Q: The target is HopJ, a bacterial type III effector protein, and the binder is an antibody Fv.

Target sequence: MTQELLKQLQSGTAKFADVIAFIDARYHHTPTAFSNGQQHNAATENQGSAKVFSFAQLNNLDRSQTLSLFAEHYAAVLATPEATDHQNIRQFMQHGWDGIRIKFEGSALTAK

Starting heavy and light chains: VH: QITLKESGPTLVKPTQTLTLTCTFSGFSLSDGVLGVSWIRQPPGKALEWLASISFNIPNDNNPSLKSRLTVTKDTSKNQVVLTMTNMDPVDTATYYCARQHLPTLFIRIFDIWGQGTLVTVSS VL: DIQMTQSPSSLSTSVGDRVTITCRASQDILIFLAWYQQKPGKAPKLLIYAADKLQSGVASRFSGSGSGTDFTFTISSLQPEDVATYFCQQSWSNSMTFGQGTKLEIK

Predicted complex (target, then binder):
């Protein structure tokens, strides 16, 4: 993971789309169903989250480091603790990696 | 003005359970970007992070002490409580509570600290 | 856990001198390092975060630099009130760890 992307995330200049572009430039993505706490995602749903969680697992990121990859969406969740949007972020805040179940034979991401 | 203060017993016998309370003012844990952490410092030694708690994120405990630590909160009283089981003389330290501010990503820092309370574990 | 190793363990210098303290992480922590000052019998005080950002209300003679595994803390001109122990803290991993400290004294 590059220092430049992380600095841009810390300063608020990187967006979630930039994180996804970073992952897409380096990995082939296979749409993947996964569970995250009480949020259940079909392979046709929330695949940006699937990419982030798979990338974070490959890089051994902890809960907080993984949440930071959601960029402005994580910031929005922090600003609205009572809301119910962005359930993949909110569920991962609550349960961390213990709540993630990826139903997949290989990895959702394979290196290019 | 932001303040935190630790309270609880100053002497504990080996095997007993320590309970410390952090009472704070000038901020609330209902603000989703703020947390409270417990950090200890044995005499003449390095600081050791014990645990953190916030409104939306459950307890994060130091893995080396995970089975011994419980942190709870009472947001309406502005209090956080640390419980540490099976105390041993090596646990003798000054115990601090500190505010953990999460306004920027990847930053886990302690910007305002309590004065600390020395806990001695001795027969 | 990420081990933080400070150098030197103690330092004795004169008022007005430039002070340099280093901190090395056992693995890459990017720029996520903080520096604290602790005076005898007192709680730590945050001086610098994110390697080089000065905390509000902290004197400009304090500065930090570095990235990756090697970090430096500098006092540009030592003042009498700067007698303290200084330590680094990595803020990259959720298992936050501290350096063992550098005791700074005046000759």
């Amino acid at each position: 993971m590059t220092q430049e992307l992380l600095k841009q995330l810390q300063s608020g200049t990187a967006k979630f789309a930039d994180v996804i572009a970073f992952i897409d430039a380096r990995y082939h993505h296979t749409p993947t169903a996964f569970s995250n706490g009480q949020q259940h995602n079909a392979a046709t749903e929330n695949q940006g989250s699937a990419k982030v969680f798979s990338f974070a697992q490959l890089n051994n990121l902890d809960r907080s480091q993984t949440l930071s990859l959601f960029a402005e969406h994580y910031a929005a969740v922090l600003a609205t603790p009572e809301a119910t949007d962005h359930q993949n972020i909110r569920q991962f805040m609550q349960h961390g990696w213990d709540g993630i179940r990826i139903k997949f034979e290989g990895s959702a991401l394979t290196a290019k | 003005q932001i303040t935190l203060k630790e309270s609880g017993p100053t002497l504990v016998k080996p095997t007993q359970t320590l309970t410390l309370t952090c009472t704070f003012s000038g901020f609330s844990l209902s603000d989703g970007v703020l947390g409270v952490s417990w950090i200890r410092q044995p005499p003449g030694k390095a600081l050791e992070w014990l645990a953190s708690i916030s409104f939306n994120i459950p307890n994060d405990n130091n893995p080396s002490l995970k089975s011994r630590l419980t942190v709870t909160k009472d947001t309406s009283k502005n209090q956080v409580v640390l419980t540490m089981t099976n105390m041993d003389p090596v646990d003798t330290a000054t115990y601090y509570c500190a505010r953990q501010h999460l306004p920027t990503l990847f930053i886990r820092i302690f910007d305002i600290w309590g004065q600390g309370t020395l806990v001695t574990v001795s027969s | 856990d990420i081990q933080m190793t400070q150098s030197p363990s103690s330092l004795s210098t004169s008022v007005g001198d430039r002070v340099t303290i280093t901190c090395r992480a056992s693995q890459d922590i990017l720029i996520f390092l903080a520096w604290y000052q602790q005076k005898p019998g007192k709680a730590p005080k945050l001086l610098i975060y994110a390697a080089d950002k000065l905390q509000s209300g902290v004197a400009s003679r304090f500065s930090g630099s570095g990235s990756g595994t090697d970090f430096t803390f500098t006092i540009s001109s030592l003042q009498p009130e700067d007698v303290a122990t200084y330590f680094c803290q990595q803020s990259w991993s959720n298992s936050m760890t501290f350096g063992q400290g550098t005791k700074l004294e005046i000759k």

Where does the antibody sit?

A: On a mostly helical surface. The light chain meets the target helix carrying Leu6 and Gln10, both chains reach the target stretch from Asp62 to Ser68, and the heavy chain extends to target Tyr74, Pro81 and Met93. Numbering is sequential along each chain, with no antibody scheme applied. All structures and binding effects here are predictions, and none is measured. Each mutant is compared with the template, the best design so far, which is initially the starting antibody.

Q: What does light Asn94His do?

A: Light Asn94, in CDR-L3, makes a backbone hydrogen bond to target Asp62. With histidine, predicted affinity is lower. The mutant has no reliable modelled pose, so it is only a guess that the ring is too bulky here.

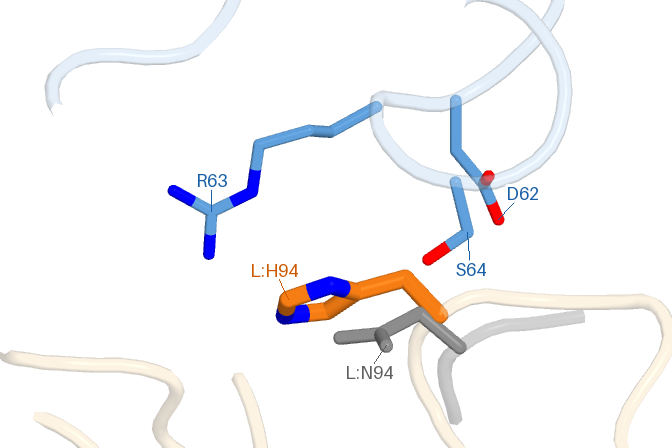
Light Asn94His beside target Asp62, Arg63 and Ser64, with the old side chain gray, the new one orange and target residues blue. These views use one predicted model apiece and draw its polar contacts as dashes; some don't hold up in repeat predictions, and the text doesn't count them.

Q: And heavy Asp60Tyr?

A: This CDR-H2 aspartate forms a salt bridge with target Arg63. Predicted affinity is far lower after the swap. The resulting structure is uncertain, but a neutral tyrosine cannot replace the charge pairing, which probably matters.

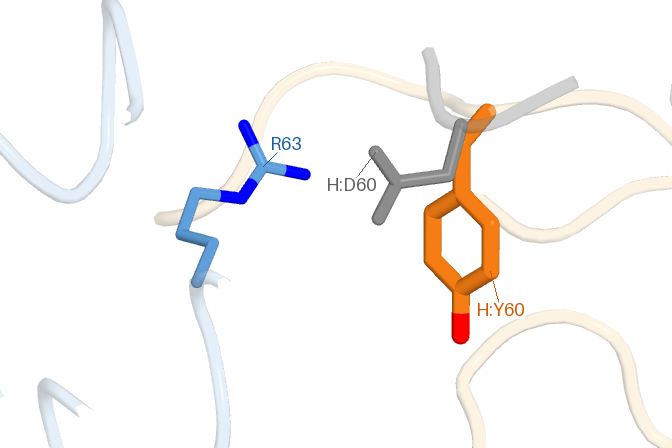
Heavy Asp60Tyr with target Arg63.

Q: What about heavy Arg108His?

A: Heavy Arg108, in CDR-H3, has a salt bridge to target Asp62. The swap leaves predicted affinity about the same, and the template stays. Histidine only grazes target Ser64, while light Trp92 gains contact with target Leu61. This salt bridge appears dispensable.

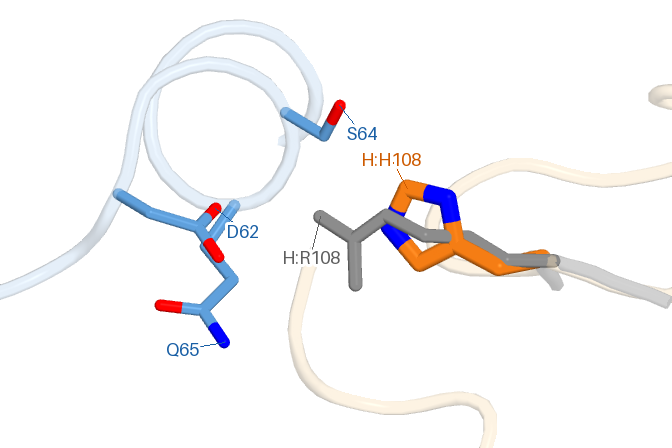
Heavy Arg108His near target Asp62, Ser64 and Gln65.

Q: How does heavy Leu105Ile fare?

A: The leucine, also in CDR-H3, rests against target Tyr74. Predicted affinity hardly moves, so the swap is not kept. Isoleucine retains that contact and adds target Ser68, suggesting that a similar nonpolar side chain does much the same job.

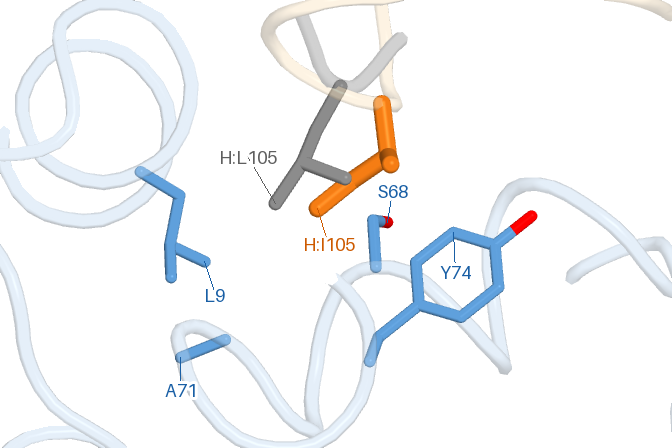
Heavy Leu105Ile among target Leu9, Ser68, Ala71 and Tyr74.

Q: What happens with heavy Asp60Gln?

A: This replaces the aspartate paired with target Arg63, and predicted affinity is again far lower. No dependable pose emerges. Glutamine and tyrosine differ greatly in shape but both lack the negative charge, making its loss the likely shared cause.

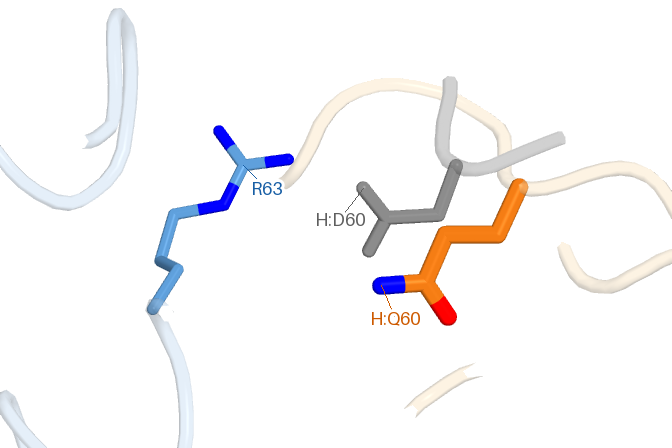
Heavy Asp60Gln with target Arg63.

Q: And light Ser93Asn?

A: This CDR-L3 serine only brushes target Asp62 and Gln65. The mutant has lower predicted affinity and no trustworthy pose. Such faint contacts do not explain the drop.

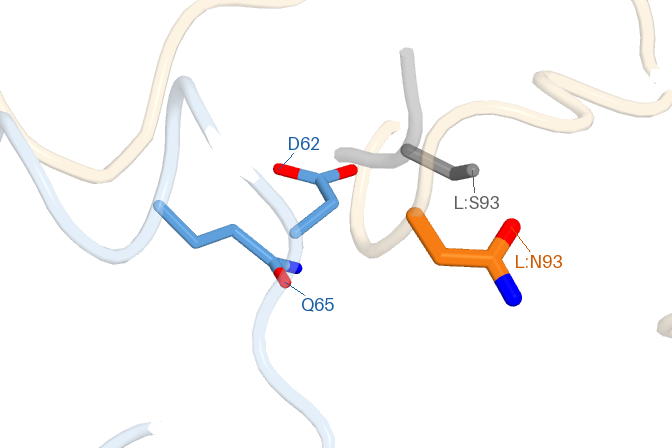
Light Ser93Asn beside target Asp62 and Gln65.

Q: What does heavy Leu105Pro give?

A: It replaces the leucine lying against target Tyr74, with essentially unchanged predicted affinity, so leucine stays. Like isoleucine, proline touches target Ser68 and Tyr74. The loop seems to tolerate even proline's restricted backbone.

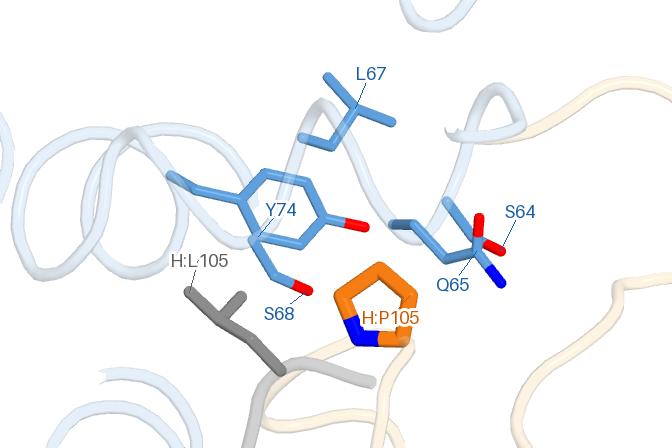
Heavy Leu105Pro near target Ser68 and Tyr74, with the old binder laid onto the new pose.

Q: What about heavy Phe55Leu together with heavy Phe106Ala?

A: Heavy Phe55, in CDR-H2, covers target loop residues Pro81 and Glu82. Heavy Phe106, in CDR-H3, nestles among target Leu6, Leu9, Gln65 and Ser68. Predicted affinity is lower for the pair, and the new contacts cannot be placed reliably. Both swaps shrink the nonpolar surface available for packing, a plausible cause, though neither can be blamed alone.

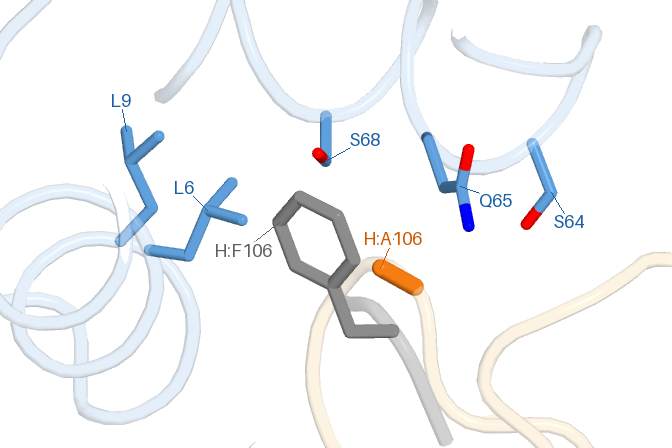
Heavy Phe106Ala among target Leu6, Leu9, Gln65 and Ser68.

Q: And heavy Phe106Ser with heavy Arg108Lys?

A: The phenylalanine occupies that same patch, and the arginine pairs with target Asp62. This mutant's predicted affinity is far lower, with no reliable pose, so the starting design remains the template. A small polar serine probably suits the target's leucines poorly, but the lysine's share is unknown.

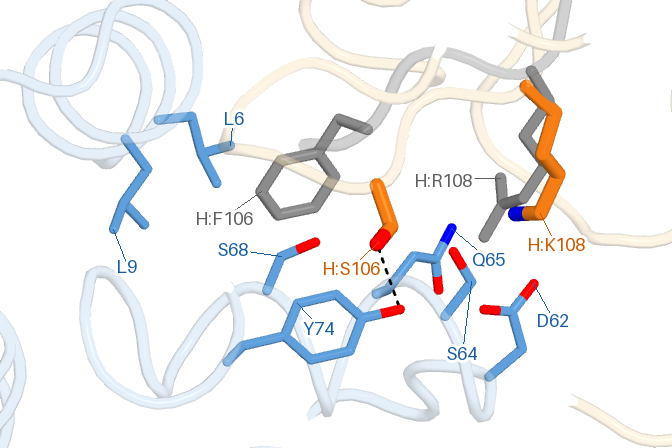
Heavy Phe106Ser and Arg108Lys with target Leu6, Leu9, Asp62, Gln65 and Ser68.

Q: What does heavy Asn56Phe do?

A: Heavy Asn56, in CDR-H2, touches target Pro81 and Met93. Predicted affinity is higher, and this mutant becomes the template. Phenylalanine keeps those neighbours and also reaches target Val77 and Leu78. All are nonpolar, so the ring probably buries a greasy patch that asparagine covers only partly. Elsewhere, light Asn94 settles against target Asp62 and gains a hydrogen bond to the backbone of target Ser64.

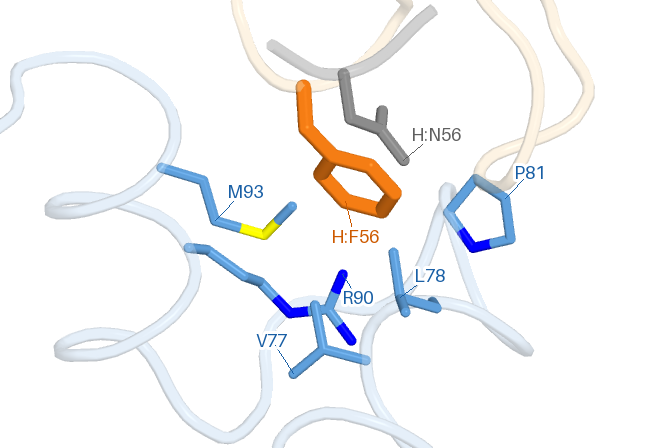
Heavy Asn56Phe with target Val77, Leu78, Pro81, Arg90 and Met93.

Q: How about heavy Phe56Ile with heavy Arg108Lys?

A: In this template, heavy Phe56 spans the nonpolar patch, while heavy Arg108 now only skims target Ser64. Together the swaps give lower predicted affinity. Isoleucine keeps target Pro81 and Met93 but loses Val77 and Leu78, and lysine hydrogen-bonds to target Ser64. Packing also shifts elsewhere, with heavy Val33 replacing heavy Leu102 against target Leu78. Isoleucine's shorter reach is a likely cause, though its effect is not isolated.

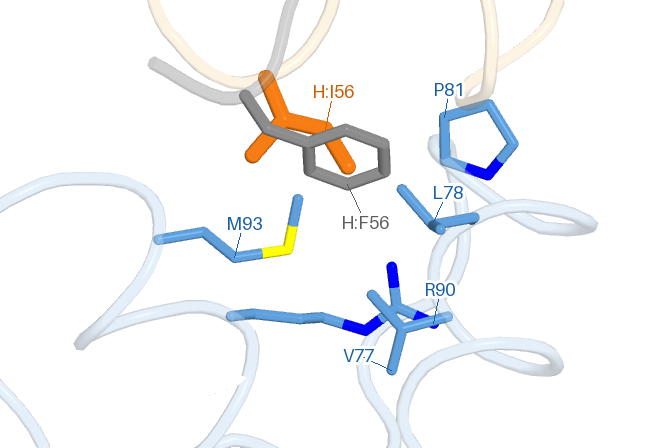
Heavy Phe56Ile with target Val77, Leu78, Pro81, Arg90 and Met93.

Q: What comes of heavy Gly32Tyr plus heavy Phe106Tyr?

A: The glycine, in CDR-H1, lies just within reach of target Leu78 and Pro81, and the phenylalanine now contacts target Leu9, Gln10 and Ser68. Predicted affinity comes out far lower. Heavy Tyr32 leans on target Leu78 and Ala79. Heavy Tyr106 stays against target Ser68 and hydrogen-bonds to its backbone, but leaves target Leu9 and Gln10. Other contacts vanish too, including heavy Ile57 with target Met93 and the bond from light Asn94 to the target Ser64 backbone. Added bulk at either position may unsettle the wider interface.

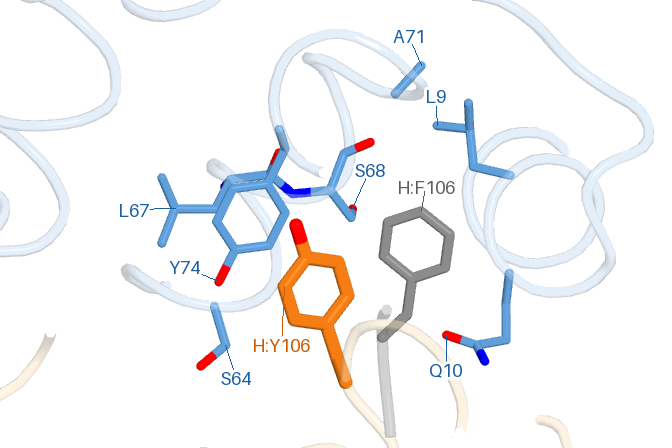
Heavy Phe106Tyr among target Leu9, Gln10, Ser68 and Tyr74.

Q: And heavy Leu105Tyr with light Trp92Phe?

A: Heavy Leu105 now touches target Ala75. Light Trp92, in CDR-L3, lies against target Leu6 and Gln65, with a backbone hydrogen bond to the latter. Predicted affinity stays about level, and neither swap is carried forward. Tyrosine adds target Leu78, while phenylalanine preserves the tryptophan's contacts. A smaller aromatic ring seems sufficient there, at least in this pairing.

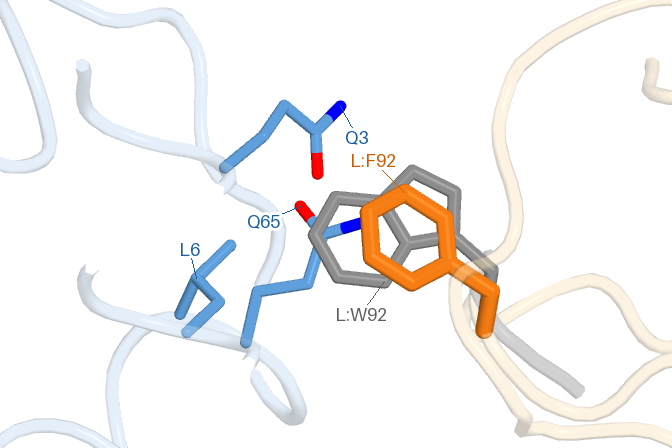
Light Trp92Phe beside target Gln3, Leu6 and Gln65.

Q: What does light Asn94Asp do?

A: The asparagine sits against target Asp62, makes a backbone hydrogen bond to it, and bonds to both the side chain and backbone of target Ser64. With aspartate, predicted affinity is higher, making this the template. Those contacts persist and a hydrogen bond to the backbone of target Arg63 appears, although light Leu30 loses touch with target Leu6. A carboxylate is a good acceptor for backbone NH groups, which may outweigh repulsion from the nearby target Asp62.

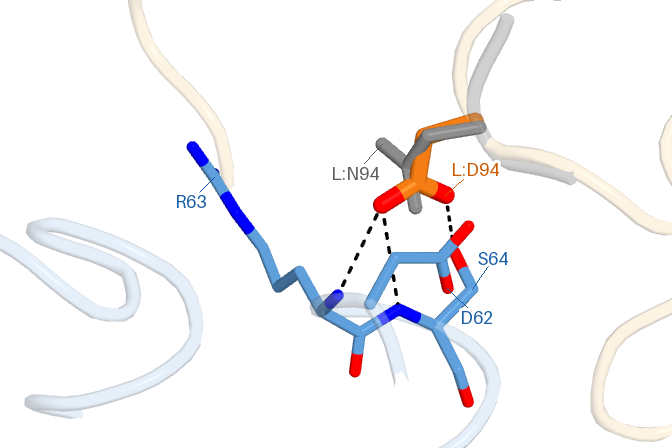
Light Asn94Asp with target Asp62, Arg63 and Ser64.

Q: What about light Ile31Asn with light Phe32Asn?

A: Both CDR-L1 residues press against target Gln10. The pair gives higher predicted affinity and joins the template. Each asparagine hydrogen-bonds to that glutamine, and light Asn31 also rests against it and adds a backbone hydrogen bond. Heavy Leu105 gains target Ala71, while heavy Phe106 and light Leu30 regain target Leu6. Amides can satisfy glutamine's polar end as nonpolar side chains cannot, which probably helps, but the credit belongs to the pair.

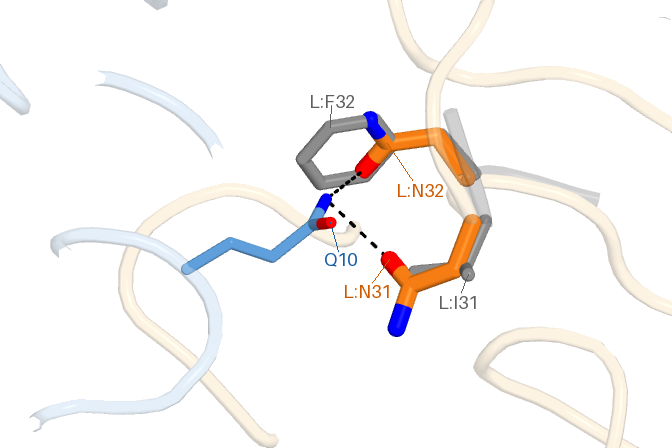
Light Ile31Asn and Phe32Asn with target Gln10.

Q: Which design is best overall?

A: The one carrying heavy Asn56Phe and light Ile31Asn, Phe32Asn and Asn94Asp. Its predicted affinity is far higher than the starting design's, and its interface is modelled with confidence.

Its sequences: VH: QITLKESGPTLVKPTQTLTLTCTFSGFSLSDGVLGVSWIRQPPGKALEWLASISFFIPNDNNPSLKSRLTVTKDTSKNQVVLTMTNMDPVDTATYYCARQHLPTLFIRIFDIWGQGTLVTVSS VL: DIQMTQSPSSLSTSVGDRVTITCRASQDILNNLAWYQQKPGKAPKLLIYAADKLQSGVASRFSGSGSGTDFTFTISSLQPEDVATYFCQQSWSDSMTFGQGTKLEIK

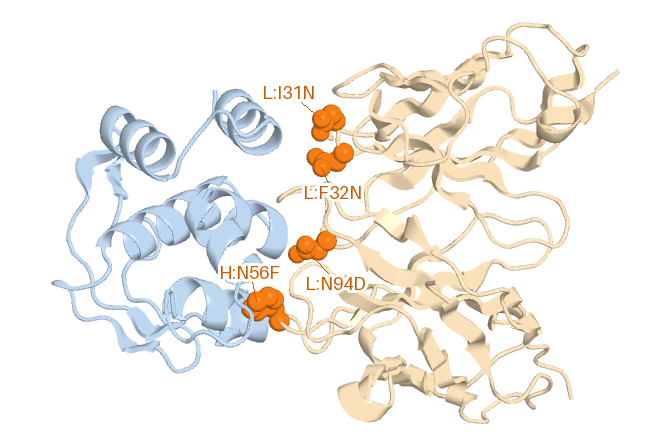
The whole final complex, with the target pale blue, the binder pale orange and side chains that differ from the start as orange spheres.

Q: So what does this target want from a binder?

A: The predictions favor a large nonpolar ring at heavy 56, covering target Val77, Leu78, Pro81 and Met93. They also favor keeping heavy Phe106 against target Leu6 and Ser68, and perhaps heavy Phe55 against target Pro81, though that evidence comes from paired swaps.

At the polar spots, they favor aspartate at light 94 for the target backbone at Arg63 and Ser64, and asparagines together at light 31 and 32 for target Gln10. Aspartate is also preferred at heavy 60, although its starting salt bridge to target Arg63 is not among the final modelled contacts.

Heavy 105 accepts varied side chains, heavy 108 accepts histidine, and light 92 appears to accept phenylalanine. The predictions argue against neutral replacements at heavy 60, histidine at light 94, asparagine at light 93, combinations that shrink heavy Phe56 or Phe106, and tyrosines together at heavy 32 and 106.